# Tuning a helical minibinder against an HxlR-family regulator

The starting design was a 94-residue minibinder modelled against an HxlR-family transcriptional regulator from Bacteroidota. All structures and binding effects here were computed, not measured.

Target sequence: MQVVEIIMKEIKKRSGCPVSSSLDLFGDKWSLLIVRDLMYYKKCTYGDFLKSDEKIATNILAARLSTLEDAGIIVKLDHPESKVKFLYQLSEKGINLLPVLIEMYIWGEKYFMLSEHHIEFLKEIKKDKQAFIDKLTGKMKKAIVSK

Starting binder: SEEVEEELEEIVEEYYDVMRIIYRDHAQLFRKLLRDDDGSEEDLRELLEDFYEIMGFLLEEYVDQVERFAEENGIDIDEEEVKEEFLAKLEALQ

Predicted structure:
Amino acid sequence: MQVVEIIMKEIKKRSGCPVSSSLDLFGDKWSLLIVRDLMYYKKCTYGDFLKSDEKIATNILAARLSTLEDAGIIVKLDHPESKVKFLYQLSEKGINLLPVLIEMYIWGEKYFMLSEHHIEFLKEIKKDKQAFIDKLTGKMKKAIVSK
Amino acid sequence: SEEVEEELEEIVEEYYDVMRIIYRDHAQLFRKLLRDDDGSEEDLRELLEDFYEIMGFLLEEYVDQVERFAEENGIDIDEEEVKEEFLAKLEALQ
């Protein structure tokens, strides 16, 4: 009952096209960067997101975190070391965005300048993209289940 | 004009929606802290400091957005009145 009610509140469709529906959810400049940070850092506080290089504005961050949580892409957890902060983590649904981000990363590498930090990461992906995706996805999903 | 007024109202309402989101999350933490025996005065202080720090960032962004809108549309605006309106809305939530 509660899950159905949440889904009904969060989904507004312009069409039946899955690409269009996906863009309605994370087609802004910020939502996939939040997902990226969670894939890299695993768990972030609100303050951690504010420190990202892209310098997301406070209003945008709050709205995007709320939307992603309502959509079931991220979950809000009690912080293990602070009673006054939440931690955000990818759900299984959120982890399934990894292939999307990897493809964006590979595409971007072809057309934009690389930073040094991305060179080594990209070498691993280029060895066998699908194996990299499967391994990382499996590790992240396994970590959620073992909790 | 009527169109300009509608645009300003949309900007204002977007920031108040965000204010409500931030308030809700902190109120949830505040209620948990008060309910649990292991909450401390230091925890309460840290939570309030974090809340007002984030609200300070939001206020700065709000003022900047409203001032840019006013400049683009040739509207005179009093920065202190914009801040006072924001703070009045924040007080009304509490």

The binder's first helix ran from target Asn59, Ala62 and Ser66 to Phe86, forming salt bridges with target Lys76 and Asp78. Its connecting loop met target Lys83, and its second helix covered target Val84, Tyr46, Leu50 and Ala57 through Asn59. Each variant was built on, and compared with, the current lead.

## 1. Tyr15Phe and Phe57Tyr

Binder Tyr15 lay against target Asn59, and binder Phe57 against target Leu50 and Thr58. Predicted binding was essentially unchanged, so the starting design remained the lead. Phe15 still met Asn59, while Tyr57 kept only Thr58. Moving a hydroxyl between these rings apparently mattered little overall.

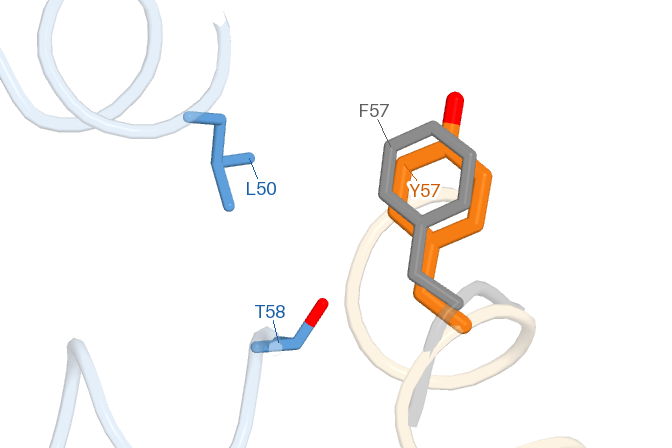
Phe57Tyr near target Leu50 and Thr58, with the old side chain gray, the new one orange and target residues blue. Here and below, any dashes link polar atoms that lie close in one sampled model; some don't hold up in repeat predictions, and the text doesn't count them.

## 2. Ile22Lys

Binder Ile22 rested on target Ala62. Lysine was predicted to bind about equally well and was not adopted. It leaned on target Tyr46 instead, its long hydrocarbon stem perhaps replacing the lost packing.

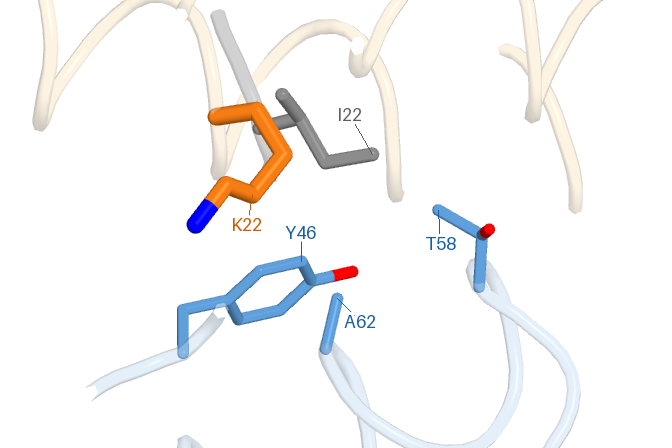
Ile22Lys with target Tyr46, Thr58 and Ala62.

## 3. Glu61Lys

Binder Glu61 touched target Ala57 and Thr58, hydrogen bonding to the Thr58 side chain and the backbone of Thr58 and Asn59. Predicted binding was far weaker, and the variant was dropped. The binder could not be placed reliably, probably because lysine cannot accept hydrogen bonds as a carboxylate does.

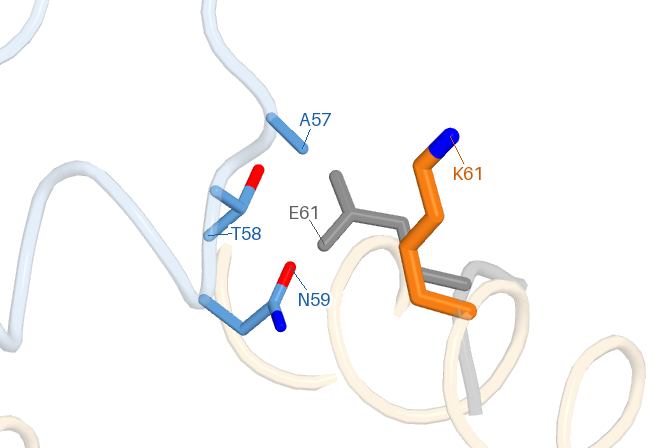
Glu61Lys with target Ala57, Thr58 and Asn59.

## 4. Val18Ala

Binder Val18, in the first helix, pressed against target Asn59. Alanine was expected to enhance affinity, and this variant became the lead. Ala18 kept the contact, while binder Ile21 gained target Ala62 and binder Leu58 gained target Thr58. Binder Glu61 lost its Asn59 hydrogen bond, but the smaller side chain may have let the helices settle more snugly.

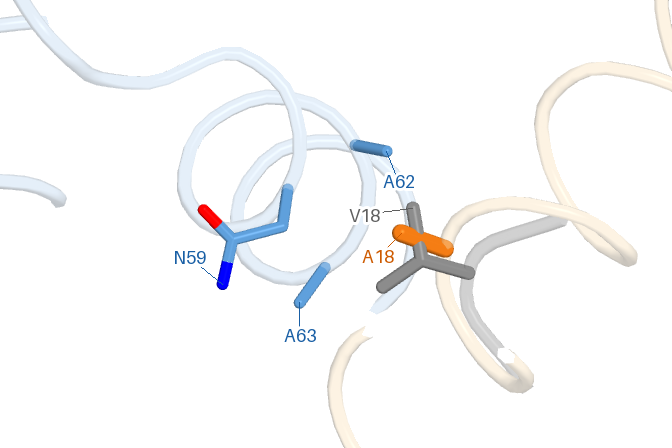
Val18Ala with target Asn59, Ala62 and Ala63.

## 5. Glu61Asp

Binder Glu61 still touched target Ala57 and both packed against and hydrogen bonded to target Thr58. Shortening it was predicted to weaken binding, so glutamate stayed. Asp61 preserved the hydrogen bonds but lost the Thr58 packing, and a new bond from binder Tyr15 to target Asn59 did not compensate. Length seems to matter here alongside charge.

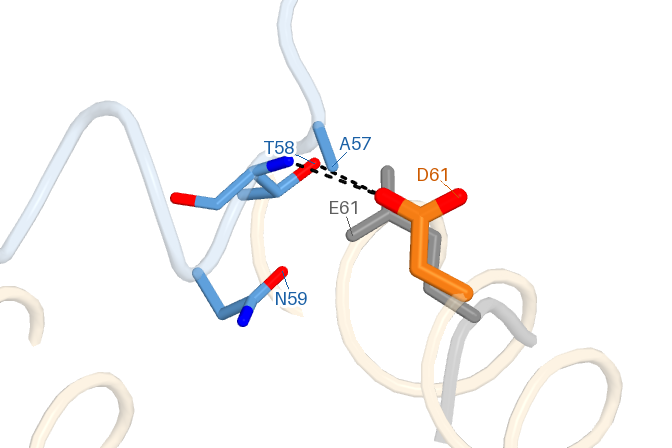
Glu61Asp with target Ala57, Thr58 and Asn59.

## 6. Glu14Phe and Gln28Met

Binder Glu14 only grazed target Asn59, while binder Gln28 sat on target Phe86. The pair was predicted to bind better, and both were carried forward. Phe14 spread across target Asn59, Ile60 and Ala63, and Met28 offered Phe86 a less polar partner. Either could have helped by burying hydrophobic surface.

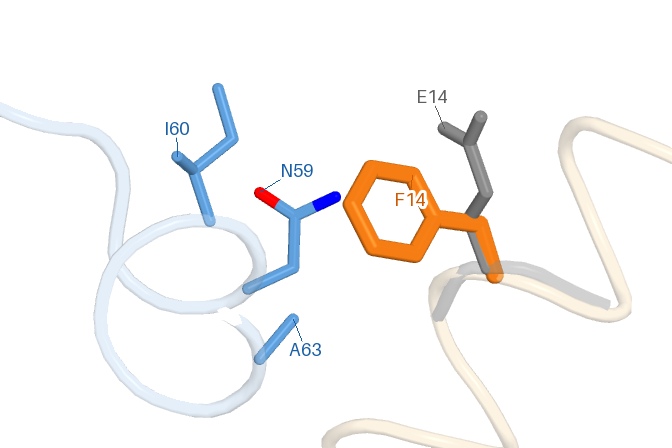
Glu14Phe with target Asn59, Ile60 and Ala63.

## 7. Ile54Met

Binder Ile54, in the second helix, lay against target Tyr46. Methionine was expected to reduce affinity and was set aside. It touched the same tyrosine, so the contacts offered no explanation, though a more flexible side chain may cost more to hold still.

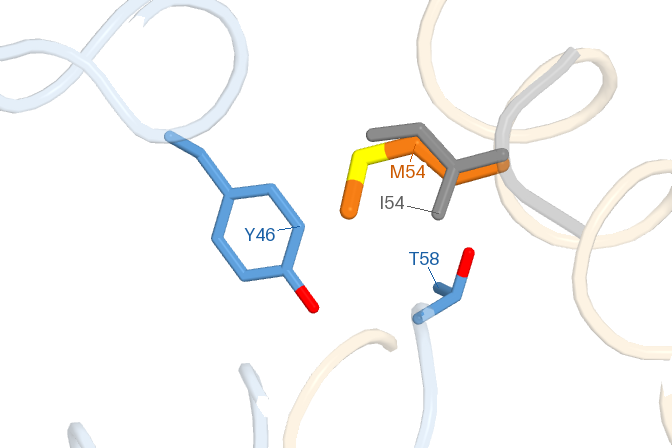
Ile54Met with target Tyr46 and Thr58.

## 8. Ile54Met and Phe57Asn

In the current lead, binder Ile54 met target Tyr46 and binder Phe57 met target Leu50. This combination was predicted to bind much worse and was discarded. Met54 held Tyr46, Asn57 merely brushed target Thr58, and binder Arg24 approached the similarly charged target Lys76. Since the drop exceeded that for Ile54Met alone, losing the ring probably added a cost in this setting.

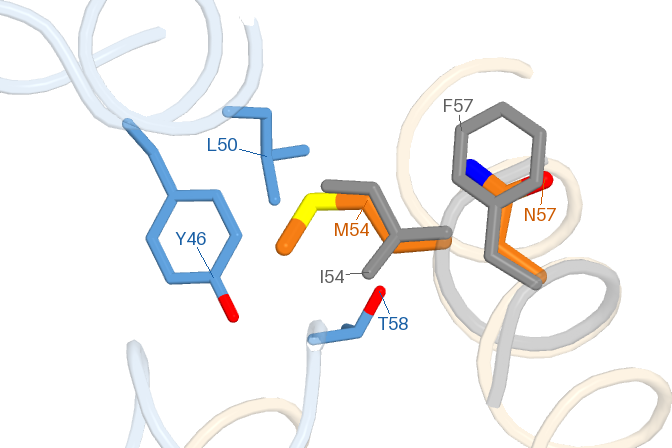
Ile54Met and Phe57Asn with target Tyr46, Leu50 and Thr58.

## 9. Ile22Val

Binder Ile22 still rested on target Ala62. Valine was predicted to weaken binding sharply, leaving the lead unchanged. It scarcely reached target Ala62 or Tyr46. Given that lysine was tolerated earlier, this position appears to need reach more than strict hydrophobicity.

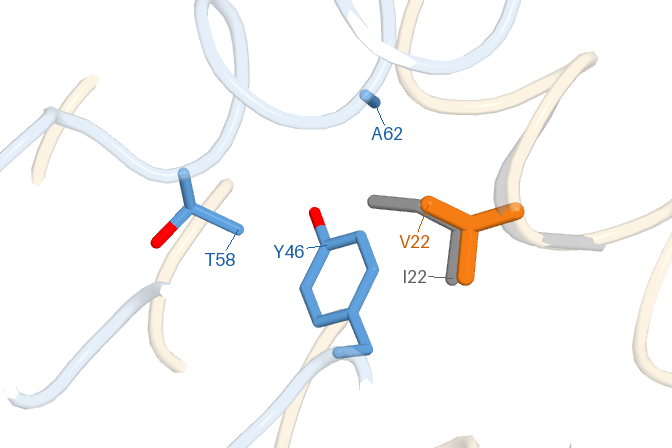
Ile22Val with target Tyr46, Thr58 and Ala62.

## 10. Leu47Ile and Phe57Gln

Binder Leu47 contacted target Val84, and binder Phe57 contacted target Leu50. Predicted binding was weaker, and neither substitution was kept. Ile47 retained Val84, Gln57 traded Leu50 for a hydrogen bond to target Thr58, and binder Arg24 again neared target Lys76. Lost packing or isoleucine's different shape could have been responsible.

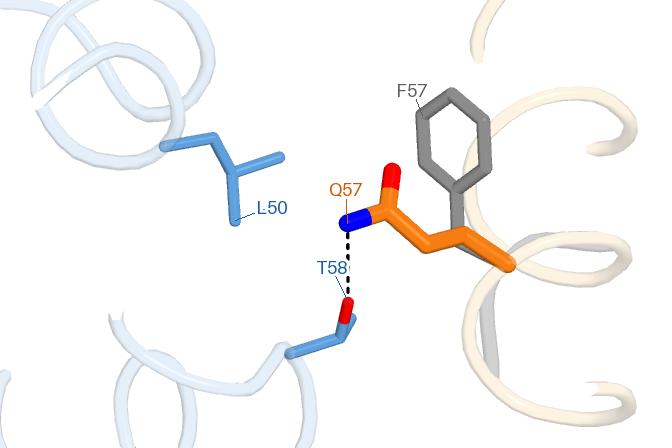
Phe57Gln with target Leu50 and Thr58.

## 11. Ile21Val and Lys32Ile

Binder Ile21 touched target Ala62, and binder Lys32 formed a salt bridge with target Asp78. Together the substitutions were expected to reduce affinity greatly, and they were dropped. No trustworthy arrangement of the complex emerged. Shortening a packing residue and removing a charge pair were both plausible causes.

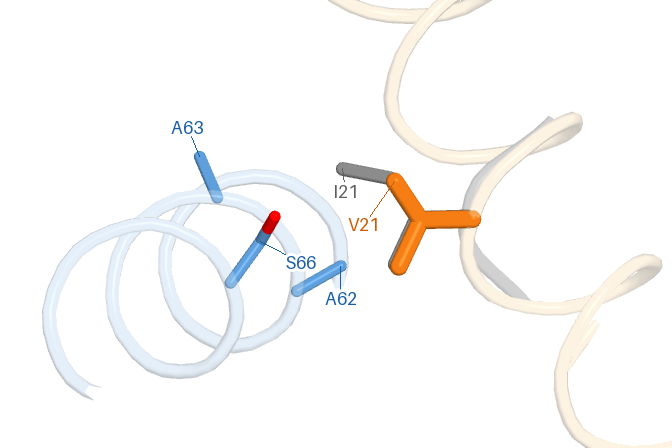
Ile21Val with target Ala62, Ala63 and Ser66.

## 12. Tyr15Thr and Ile21Ser

Binder Tyr15 lay on target Asn59, and binder Ile21 on target Ala62. The variant was predicted to bind far worse, so the lead stood. Both smaller residues made only glancing contact with those partners, suggesting an underfilled interface, though neither was tested alone.

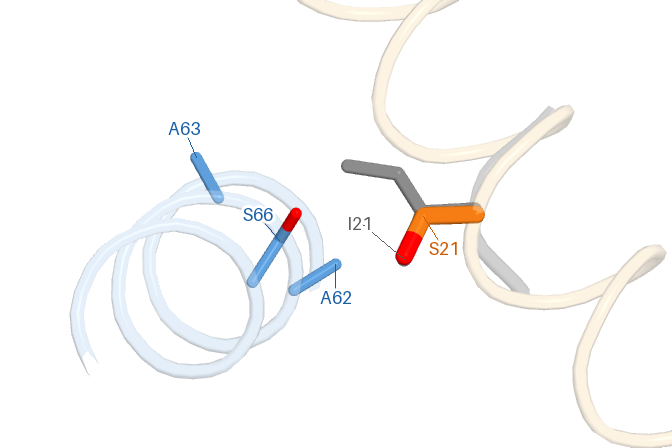
Ile21Ser with target Ala62, Ala63 and Ser66.

## 13. Leu29Phe and Leu58Ile

Binder Leu29 sat against target Lys85 and Phe86, and binder Leu58 against target Thr58 and Asn59. Predicted binding was much weaker, and both leucines stayed. Phe29 extended its contacts to target Lys83 and Val84, but Ile58 lost Asn59. Binder Ile22 also left target Ala62, and binder Lys32 lost its salt bridge. Extra bulk or altered branching may have shifted the binder.

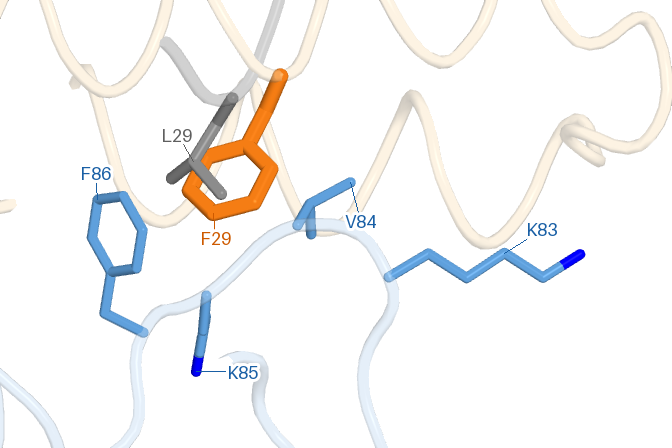
Leu29Phe with target Lys83, Val84, Lys85 and Phe86.

## 14. Tyr15Asn and Asp43Glu

Binder Tyr15 packed against target Asn59, while binder Asp43 barely reached target Lys83 and Val84. These substitutions were predicted to strengthen binding and gave the new lead. Asn15 hydrogen bonded to Asn59, the longer Glu43 settled against Lys83 and Val84, and binder Glu61 regained its bond to the Asn59 backbone. These gains apparently outweighed binder Arg24 approaching target Lys76, although the credit could not be divided.

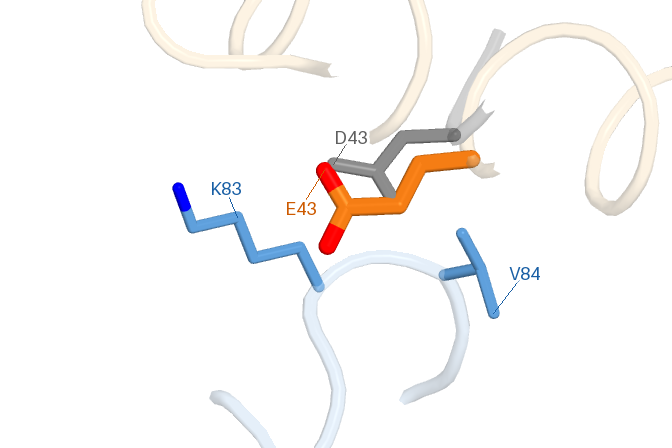
Asp43Glu with target Lys83 and Val84.

## 15. Gly39Ala

Gly39, in the binder's loop, had no consistent target contact. Alanine left predicted binding about the same and was not retained. It just brushed target Lys83, whose salt bridge passed from binder Asp38 to Asp36, perhaps an even exchange.

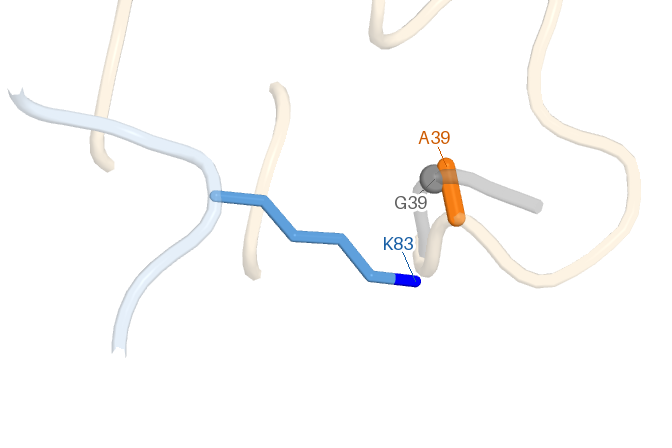
Gly39Ala with target Lys83.

## 16. Tyr16Phe and Phe57Asn

Binder Tyr16 made no lasting target contact, and binder Phe57 now only skimmed target Leu50 and Thr58. No clear change in affinity was predicted, so the lead remained. Phe16 stayed off the target and Asn57 grazed Thr58. Unlike in variant 8, the ring at 57 probably had little packing left to lose.

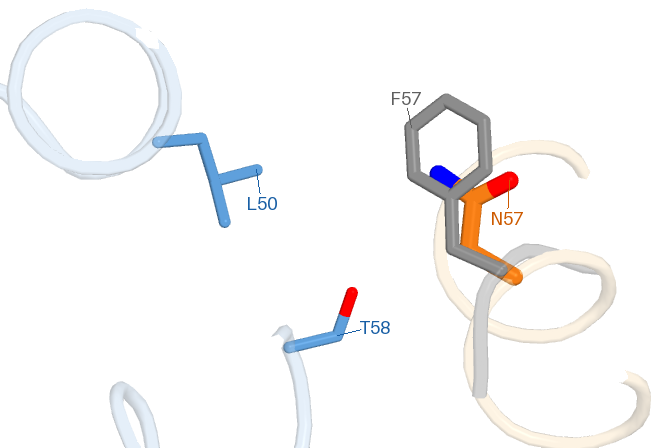
Phe57Asn with target Leu50 and Thr58.

## The final design and what the target wants

Variant 14 was best overall, carrying Glu14Phe, Tyr15Asn, Val18Ala, Gln28Met and Asp43Glu. It was predicted to bind far better than the start, with a confidently modelled interface.

Final binder: SEEVEEELEEIVEFNYDAMRIIYRDHAMLFRKLLRDDDGSEEELRELLEDFYEIMGFLLEEYVDQVERFAEENGIDIDEEEVKEEFLAKLEALQ

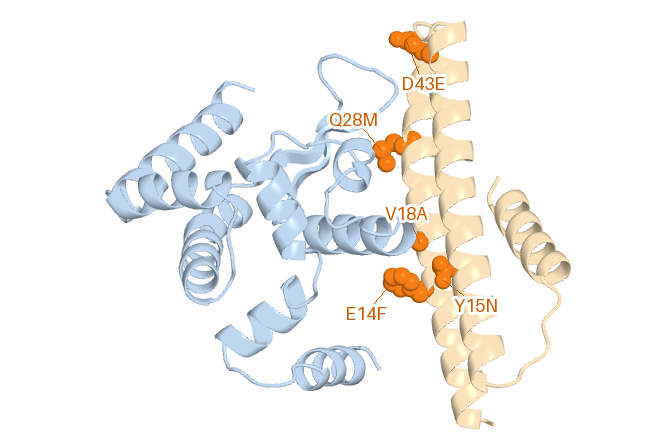
The final complex, with the target pale blue, the binder pale orange and side chains differing from the start as orange spheres.

Around target Thr58 and Asn59, the predictions favor glutamate at binder position 61, for its hydrogen bonding and length, and a small residue at 18. They also favor a long side chain at 22 and isoleucine at 54 against target Tyr46.

With support only from paired substitutions, they favor an aromatic at binder position 14 over target Ile60 and Ala63, asparagine at 15, methionine at 28 on target Phe86, and glutamate at 43 beside the target's Lys83 loop. Similar evidence supports keeping binder Ile21, Leu29, Lys32, Leu47 and Leu58. The salt bridge from binder Asp25 to target Lys76 persisted but was never tested.

The predictions disfavor lysine or aspartate at binder position 61, valine at 22 and methionine at 54. They also caution against removing the ring at 57 while it still packs against target Leu50.